The target is a RelE/ParE family toxin of a type II toxin-antitoxin system, from the DPANN group. Its site is a face of strands, bordered by loops and short helices, that mixes hydrophobic and charged side chains.

Target sequence, possibly a single domain: MFQVVLGPAARRFLKKCETEIYGRMMEKIKQLCADPFPPDLKRVVGRKEKVFRVRVGDYRILYLVFYDKNELLIADIDKRSRAY

Starting design, a 91-residue minibinder: GQQEEEDEEDLGDISMRELIRIMKAFAREMLEEELSELLSKEDRRRLYRIIDRLDELADREDIDSEEGVSEFWSLIREAMDIRSEARRRAQ

A model of the two together, with the target as the first chain:
Amino acid sequence: MFQVVLGPAARRFLKKCETEIYGRMMEKIKQLCADPFPPDLKRVVGRKEKVFRVRVGDYRILYLVFYDKNELLIADIDKRSRAY
Amino acid sequence: GQQEEEDEEDLGDISMRELIRIMKAFAREMLEEELSELLSKEDRRRLYRIIDRLDELADREDIDSEEGVSEFWSLIREAMDIRSEARRRAQ
């Protein structure tokens, strides 16, 4: 399906995170490679339709889809910063 | 904390300014850490230029225009190519 490119921020997160979190992120990334479009794709706004952000527990994954190159760039993995 | 924030789950509302900031960090980390010893002088020059262009895009009012979005993607594609080539040389 799509080939994964892990950006530096995503790689650093994966190197430091706990084993359980690592497994969940990698499983989600594998799912995105097979189907990069999230199930609740309600609003694809303008020319940004190739950029997505999905949730995995308390974390979110930001990724970019390069359809012409068949590549999925995992740009960032971050913990959700929420109101208390 | 109740679910009063739906914007965090709206994948189509990521701002171009937020994207630019993240991708600047991507390019800067290539320069300063992951690839710092692997990049050629020319590659470093290109990455600095990419960062500078991303800064300029972040200040433009027409960032969401077809031209602004197209330039953003071109810059990111170039950065990814530089990264892939440098990592391949290290293998």
């Amino acid at each position: 399906m799509f080939q994964v490119v892990l950006g530096p921020a995503a790689r650093r997160f994966l190197k430091k995170c706990e084993t359980e979190i690592y497994g969940r992120m990698m499983e989600k990334i594998k799912q995105l490679c097979a189907d990069p479009f999230p199930p609740d794709l309600k609003r694809v706004v303008g020319r940004k339709e190739k950029v997505f952000r999905v949730r995995v527990g308390d974390y979110r994954i930001l990724y970019l889809v390069f359809y012409d190159k068949n590549e999925l760039l995992i740009a960032d993995i971050d913990k959700r910063s929420r109101a208390y | 904390g109740q679910q009063e924030e739906e914007d965090e789950e709206d994948l189509g509302d990521i701002s171009m300014r937020e994207l630019i900031r993240i991708m600047k960090a991507f390019a800067r980390e290539m320069l300063e850490e992951e690839l710092s010893e692997l990049l050629s002088k020319e590659d470093r020059r290109r990455l600095y230029r990419i960062i500078d262009r991303l800064d300029e895009l972040a200040d433009r009012e027409d960032i969401d225009s077809e031209e602004g979005v197209s330039e953003f993607w071109s810059l990111i594609r170039e950065a990814m190519d530089i990264r892939s080539e440098a990592r391949r040389r290290a293998q």

Structures and outcomes alike are in silico predictions of binding, not measurements. Each step alters the binder and is compared with the reference, the best design so far.

Step 1 is p.Glu18Arg in helix 1, where the glutamate grazes the target's Arg53. The ranking is essentially unchanged, and the substitution is not kept. The arginine forms salt bridges with the target's Asp76 and Asp78, but repulsion from its Arg60 may offset them.

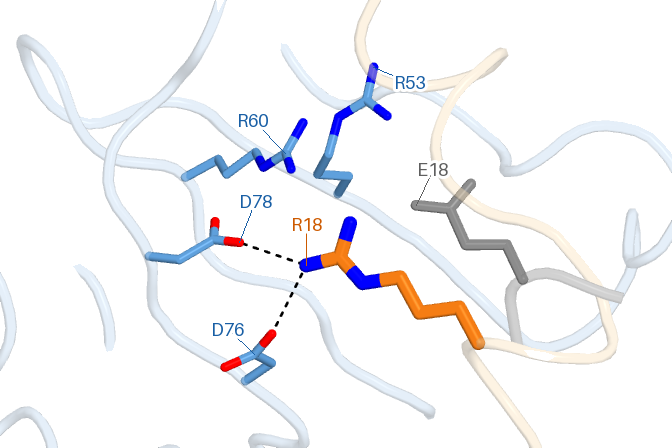
p.Glu18Arg, old side chain gray and new orange, with target Arg53, Arg60, Asp76 and Asp78 in blue. Throughout, dashed lines are the polar contacts of just the one model drawn; a bond that most other predictions lack is treated as absent in the text.

Step 2 is p.Asp7Gly/p.Met23Glu. Loop residue Asp7 has no lasting contact, while Met23 in helix 1 brushes the target's Leu64, Leu73 and Ala75. The variant ranks far worse and cannot be placed reliably. A charge facing that hydrophobic patch is a plausible cause, though the glycine may contribute.

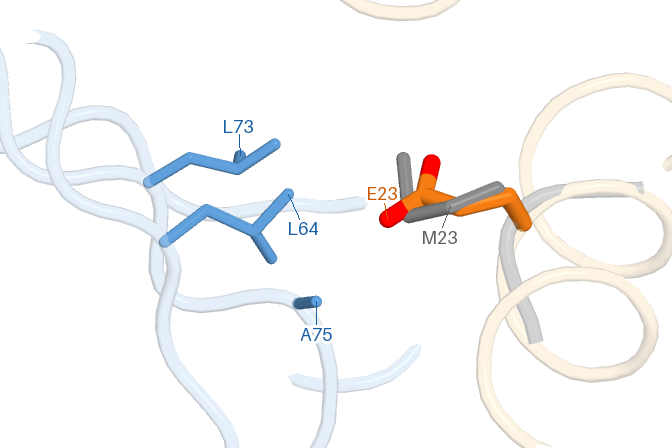
p.Met23Glu, laid onto the earlier pose, with target Leu64, Leu73 and Ala75.

In step 3, p.Arg87Gln replaces a helix 3 arginine lying near the target's Arg11. It scores level with the reference, which stands. Glutamine makes no regular contact, and the repulsion it removes seems to matter little.

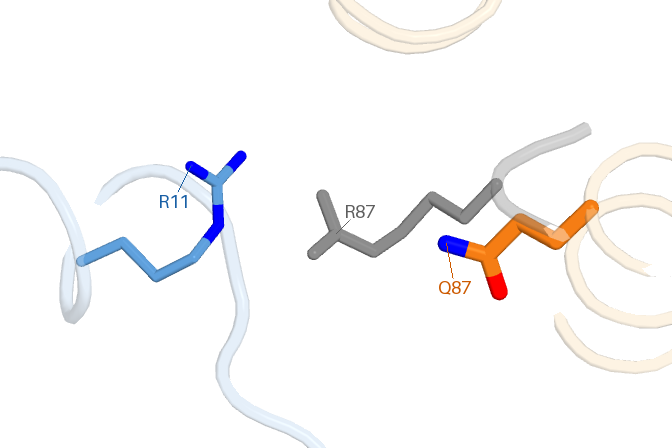
p.Arg87Gln with target Arg11.

Step 4 is p.Phe26Ile/p.Val69Ala. Phe26 in helix 1 rests on the target's Gly7 and Pro8, and Val69 in helix 3 skims its Arg47. The pair ranks about the same and is dropped. Isoleucine keeps both contacts and adds the target's Leu73 and Ala75, while alanine loses touch. Both changes may be tolerated, or they may cancel.

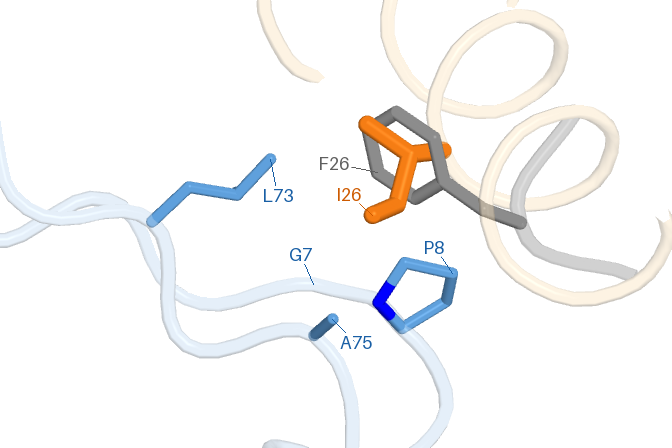
p.Phe26Ile with target Gly7, Pro8, Leu73 and Ala75.

Step 5 is p.Asp13Glu/p.Met80Ala. Asp13 in helix 1 just reaches the target's Arg43, and Met80 in helix 3 lies against its Val5, Phe66 and Leu73. This design is expected to be a weaker binder, and its pose is uncertain. Losing methionine's hydrophobic bulk is the likelier cause, but it is not tested alone.

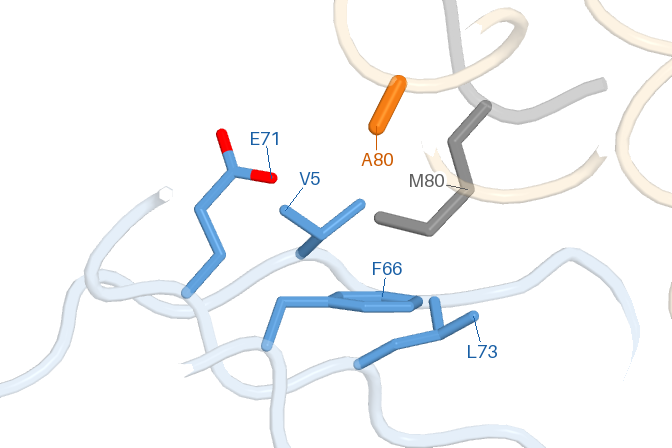
p.Met80Ala with target Val5, Phe66, Glu71 and Leu73.

Step 6, p.Phe72Trp, enlarges a helix 3 ring that only grazes the target's Leu64. It ranks better and becomes the reference. Tryptophan covers the target's Val51 and Leu64, probably filling space that phenylalanine leaves open. The pose shifts, bringing binder Val69 onto the target's Val45 and taking binder Leu19 off its Val51.

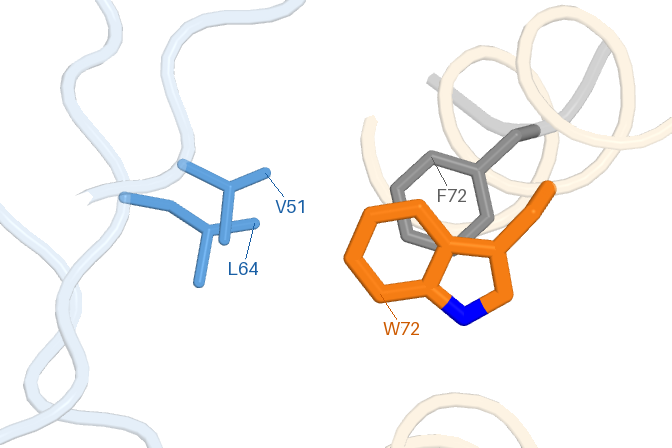
p.Phe72Trp with target Val51 and Leu64.

Step 7 is p.Ile76Val/p.Arg77His, both in helix 3. Ile76 contacts the target's Leu64, Phe66 and Leu73, while Arg77 lies on that Phe66 and pairs with the target's Asp68. The ranking hardly moves, and neither is kept. Both new residues retain only Phe66, suggesting that the other contacts can be spared here.

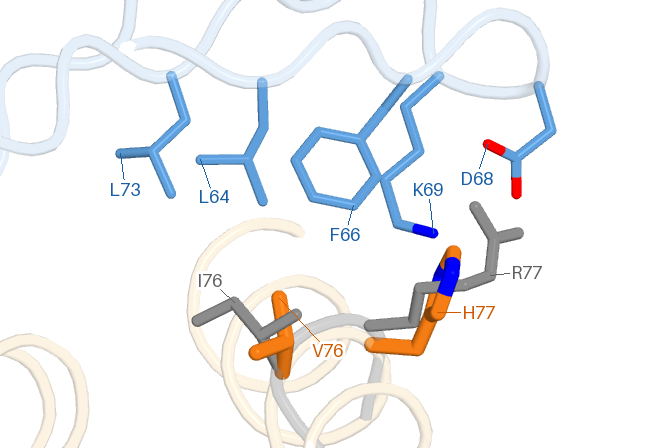
p.Ile76Val/p.Arg77His with target Leu64, Phe66, Asp68, Lys69 and Leu73.

In step 8, p.Ser84Ala removes a helix 3 hydroxyl that hydrogen-bonds to the target's Glu71. The variant scores below the reference. Alanine makes no stable contact, and binder Val69 and Ser70 also lose contacts, so the bond may help seat the whole helix.

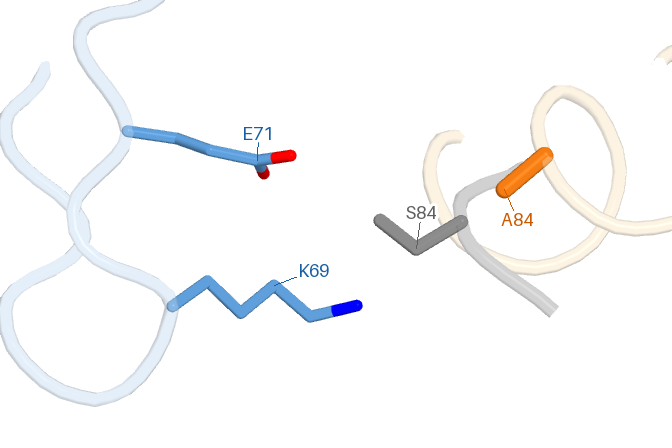
p.Ser84Ala with target Lys69 and Glu71.

Step 9 is p.Glu6Asp/p.Glu18Pro. Loop residue Glu6 brushes the target's Arg55, and Glu18 now pairs with its Arg60, close to its Asp76. The design ranks worse. Neither replacement holds a contact, and the pose shifts. Proline may distort helix 1 as well as removing the salt bridge, though its effect is not isolated.

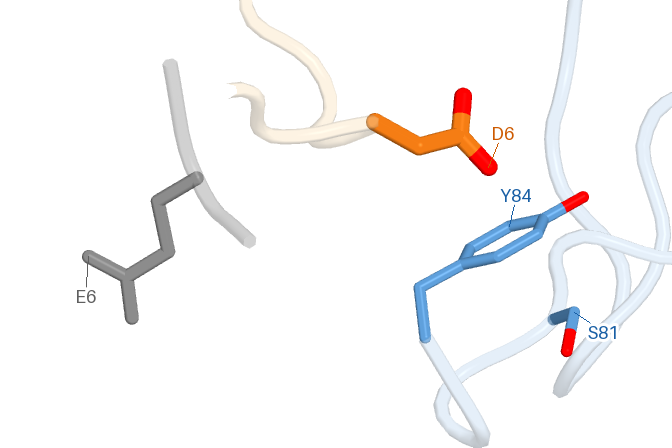
p.Glu6Asp, with the old binder laid onto the new pose, and target Ser81 and Tyr84.

Step 10, p.Trp72Lys, replaces the ring covering the target's Val51 and Leu64. A much weaker binder is expected, and no dependable pose emerges. Lysine presumably puts a charge on a surface suited to a broad hydrophobic side chain.

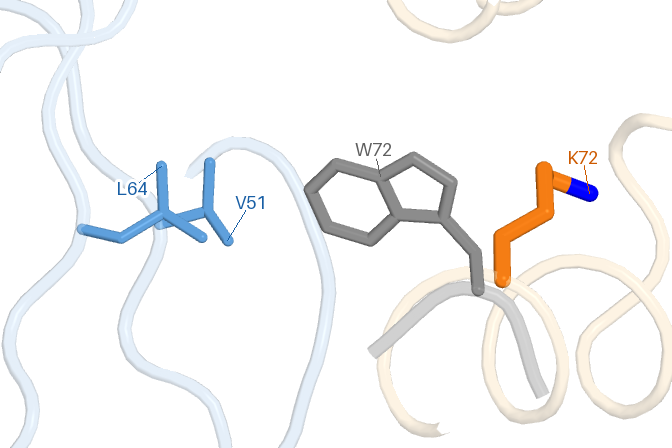
p.Trp72Lys with target Val51 and Leu64.

Step 11 is p.Asp10Tyr, at a loop position with no lasting contact. It scores below the reference. Tyrosine settles on the target's Pro38, Phe52 and Val54, but the pose shifts and binder Met16 and Ile22 leave the target's Val45 and Ala75, respectively. The new patch may come at the expense of helix 1's fit.

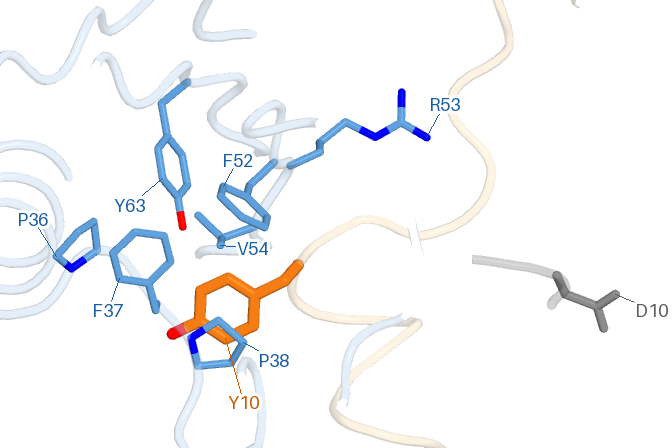
p.Asp10Tyr, with the old binder laid onto the new pose, and target Pro38, Phe52, Val54 and their neighbors.

Step 12, p.Ser15Met, changes a helix 1 serine that has no regular partner. The design ranks far better and is the new reference. Methionine reaches Val44 and Val45 in a target loop, and the shifted pose returns binder Leu19 to the target's Val51. A long nonpolar side chain probably buries valine surface that serine cannot.

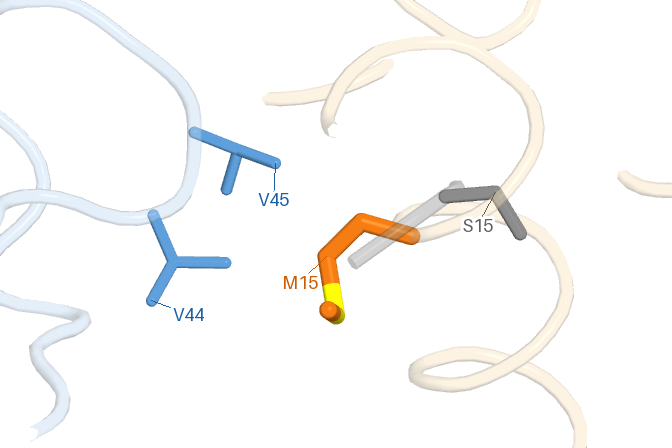
p.Ser15Met with target Val44 and Val45.

Step 13 is p.Val69Ser, where the valine now sits against the target's Val45, Gly46 and Glu49. The variant scores far below the reference. Serine only skims these residues, and binder Met15 and Leu19 lose Val45 too. Valine seems to support this cluster, a role it lacked in the earlier pose, when alanine was tolerated alongside p.Phe26Ile.

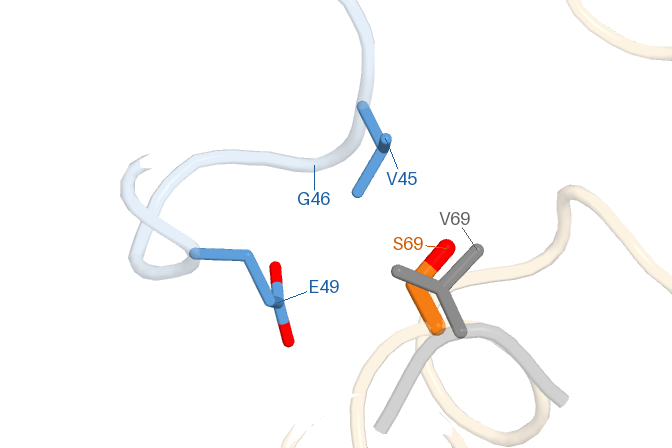
p.Val69Ser with target Val45, Gly46 and Glu49.

Step 14 is p.Ile76Trp/p.Arg77Gln. Ile76 still meets the target's Leu64, Phe66 and Leu73, and Arg77 its Phe66 and Asp68, near its Lys69. The pair ranks far worse, with no trustworthy pose. Since valine and histidine were tolerated here, crowding by tryptophan is a reasonable but unproven explanation.

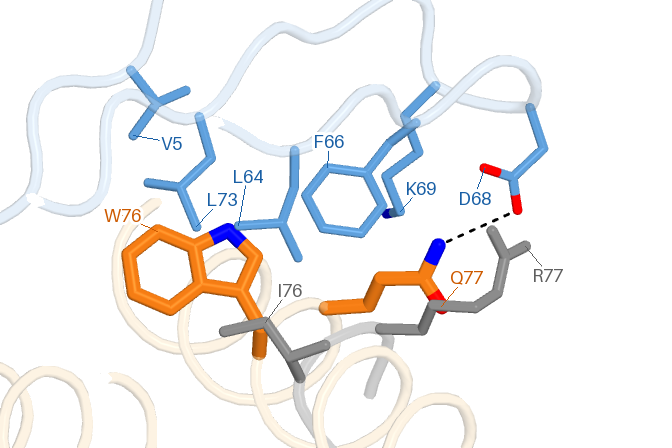
p.Ile76Trp/p.Arg77Gln with target Val5, Leu64, Phe66, Asp68, Lys69 and Leu73.

Step 15 is p.Trp73Ala/p.Asp81Trp, both in helix 3. Trp73 spans the target's Glu49, Lys50, Val51, Leu64 and Phe66, and Asp81 pairs with its Lys69. This is expected to be a far weaker binder. Alanine keeps only Glu49, while the new tryptophan leans on Lys69 without a salt bridge. The lost aromatic surface probably dominates, though both changes could cost.

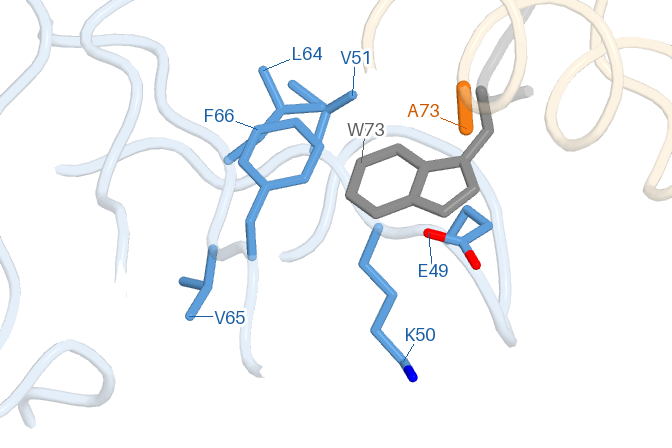
p.Trp73Ala with target Glu49, Lys50, Val51, Leu64 and Phe66.

Step 16 is p.Leu11His/p.Met16Arg. Loop residue Leu11 currently has no stable contact, and Met16 in helix 1 touches the target's Val45. The design scores far below the reference. Histidine hydrogen-bonds to the target's Arg53 and arginine still meets Val45, but binder Met15 and Leu19 come off that valine. Either substitution might be disturbing the hydrophobic cluster.

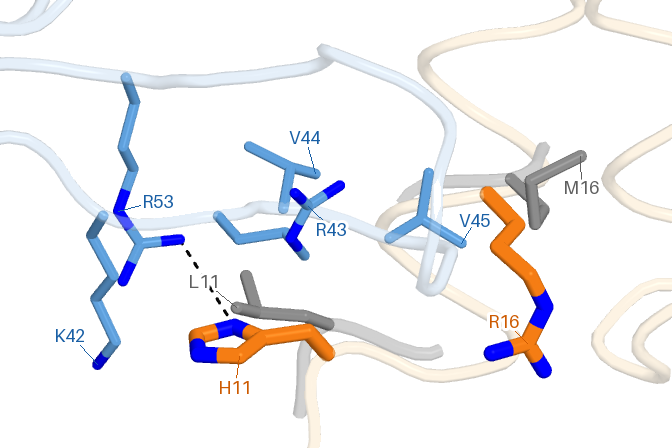
p.Leu11His/p.Met16Arg with target Lys42, Arg43, Val44, Val45 and Arg53.

In step 17, p.Met15Arg replaces the side chain lying on the target's Val44 and Val45. It ranks far worse. Arginine finds no lasting contact, and binder Leu19 leaves the target's Val51. Taken with serine, this suggests that length is not enough and the position needs hydrophobic character.

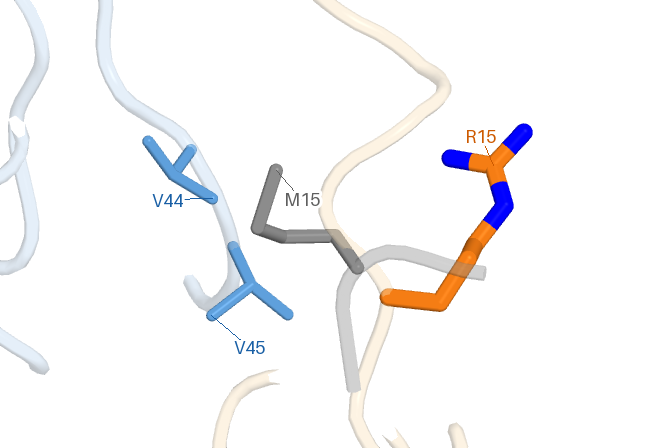
p.Met15Arg with target Val44 and Val45.

Step 18 is p.Glu18Arg/p.Ser84Arg. Glu18 sits near the like-charged Asp76 of the target, and Ser84 hydrogen-bonds to its Glu71. The variant is expected to be a stronger binder and becomes the reference. Arg18 forms salt bridges with the target's Asp76 and Asp78, and Arg84 with its Glu71. These apparently outweigh the nearby positive charges of target Arg60 and Lys69, and the loss of binder Asp81's pairing with that lysine. Arg18 alone was neutral in the starting design, but the background differs, so neither arginine can take sole credit.

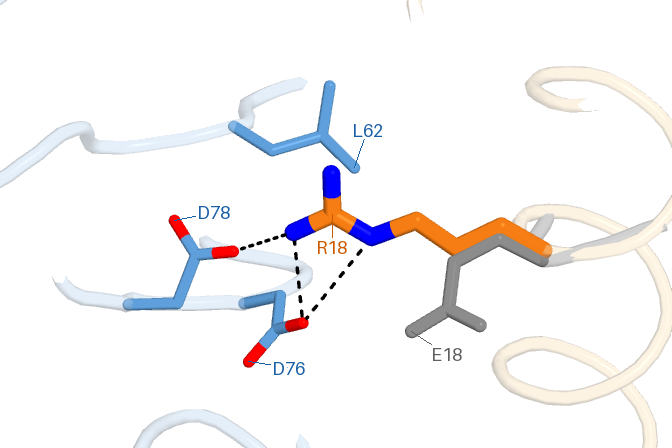
p.Glu18Arg with target Leu62, Asp76 and Asp78.

Step 19, p.Arg77Glu, reverses the charge of a residue that rests on the target's Phe66 and pairs with its Asp68. It ranks about level, and the reference stands. Glutamate keeps the Phe66 contact, so the salt bridge appears dispensable.

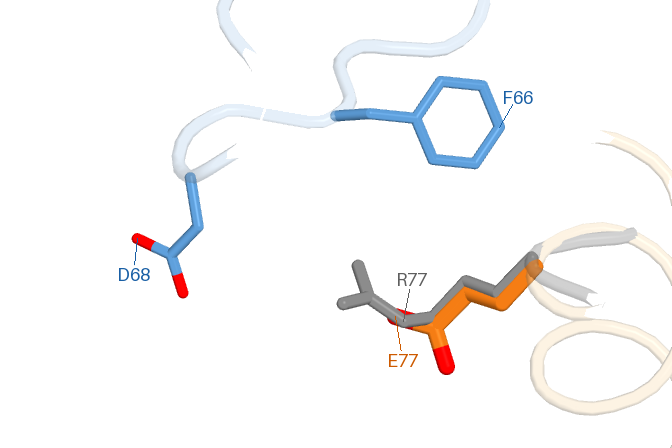
p.Arg77Glu with target Phe66 and Asp68.

The best design carries p.Ser15Met/p.Glu18Arg/p.Phe72Trp/p.Ser84Arg. It ranks far better than the start, and its interface is predicted with confidence.

Final sequence: GQQEEEDEEDLGDIMMRRLIRIMKAFAREMLEEELSELLSKEDRRRLYRIIDRLDELADREDIDSEEGVSEWWSLIREAMDIRREARRRAQ

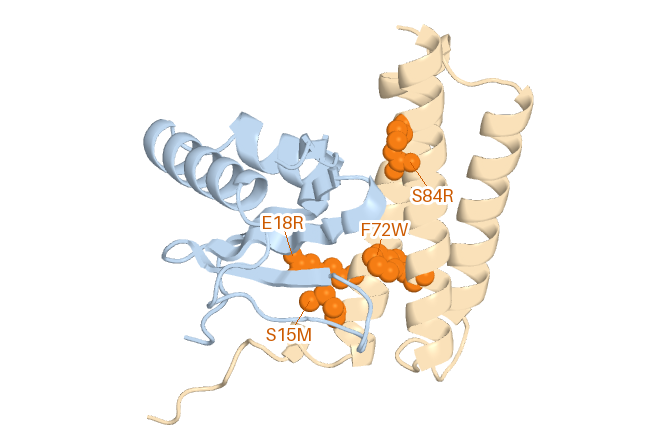
The final complex, target pale blue and binder pale orange, with side chains that differ from the start as orange spheres.

The predictions favor a binder that covers two adjoining hydrophobic areas. The target's Val44 and Val45 loop suits methionine at binder position 15 and valine at 69, with Met16 and Leu19 alongside. Its strand residues Val51, Leu64, Phe66 and Leu73 suit tryptophan at binder position 72 and, judging from paired substitutions, tryptophan at 73, a modest aliphatic residue at 76 and methionine at 80. At the rim, arginines at binder positions 18 and 84 are favored together, facing the target's Asp76, Asp78 and Glu71, while charge at 77 and 87 matters little.

The predictions disfavor charged or small polar residues at binder positions 15, 69 and 72 where tested, alanine at 84, and tyrosine at 10. Glutamate at 23, proline at 18, tryptophan at 76 and the histidine and arginine pair at 11 and 16 also look best avoided, though each appears only alongside another change.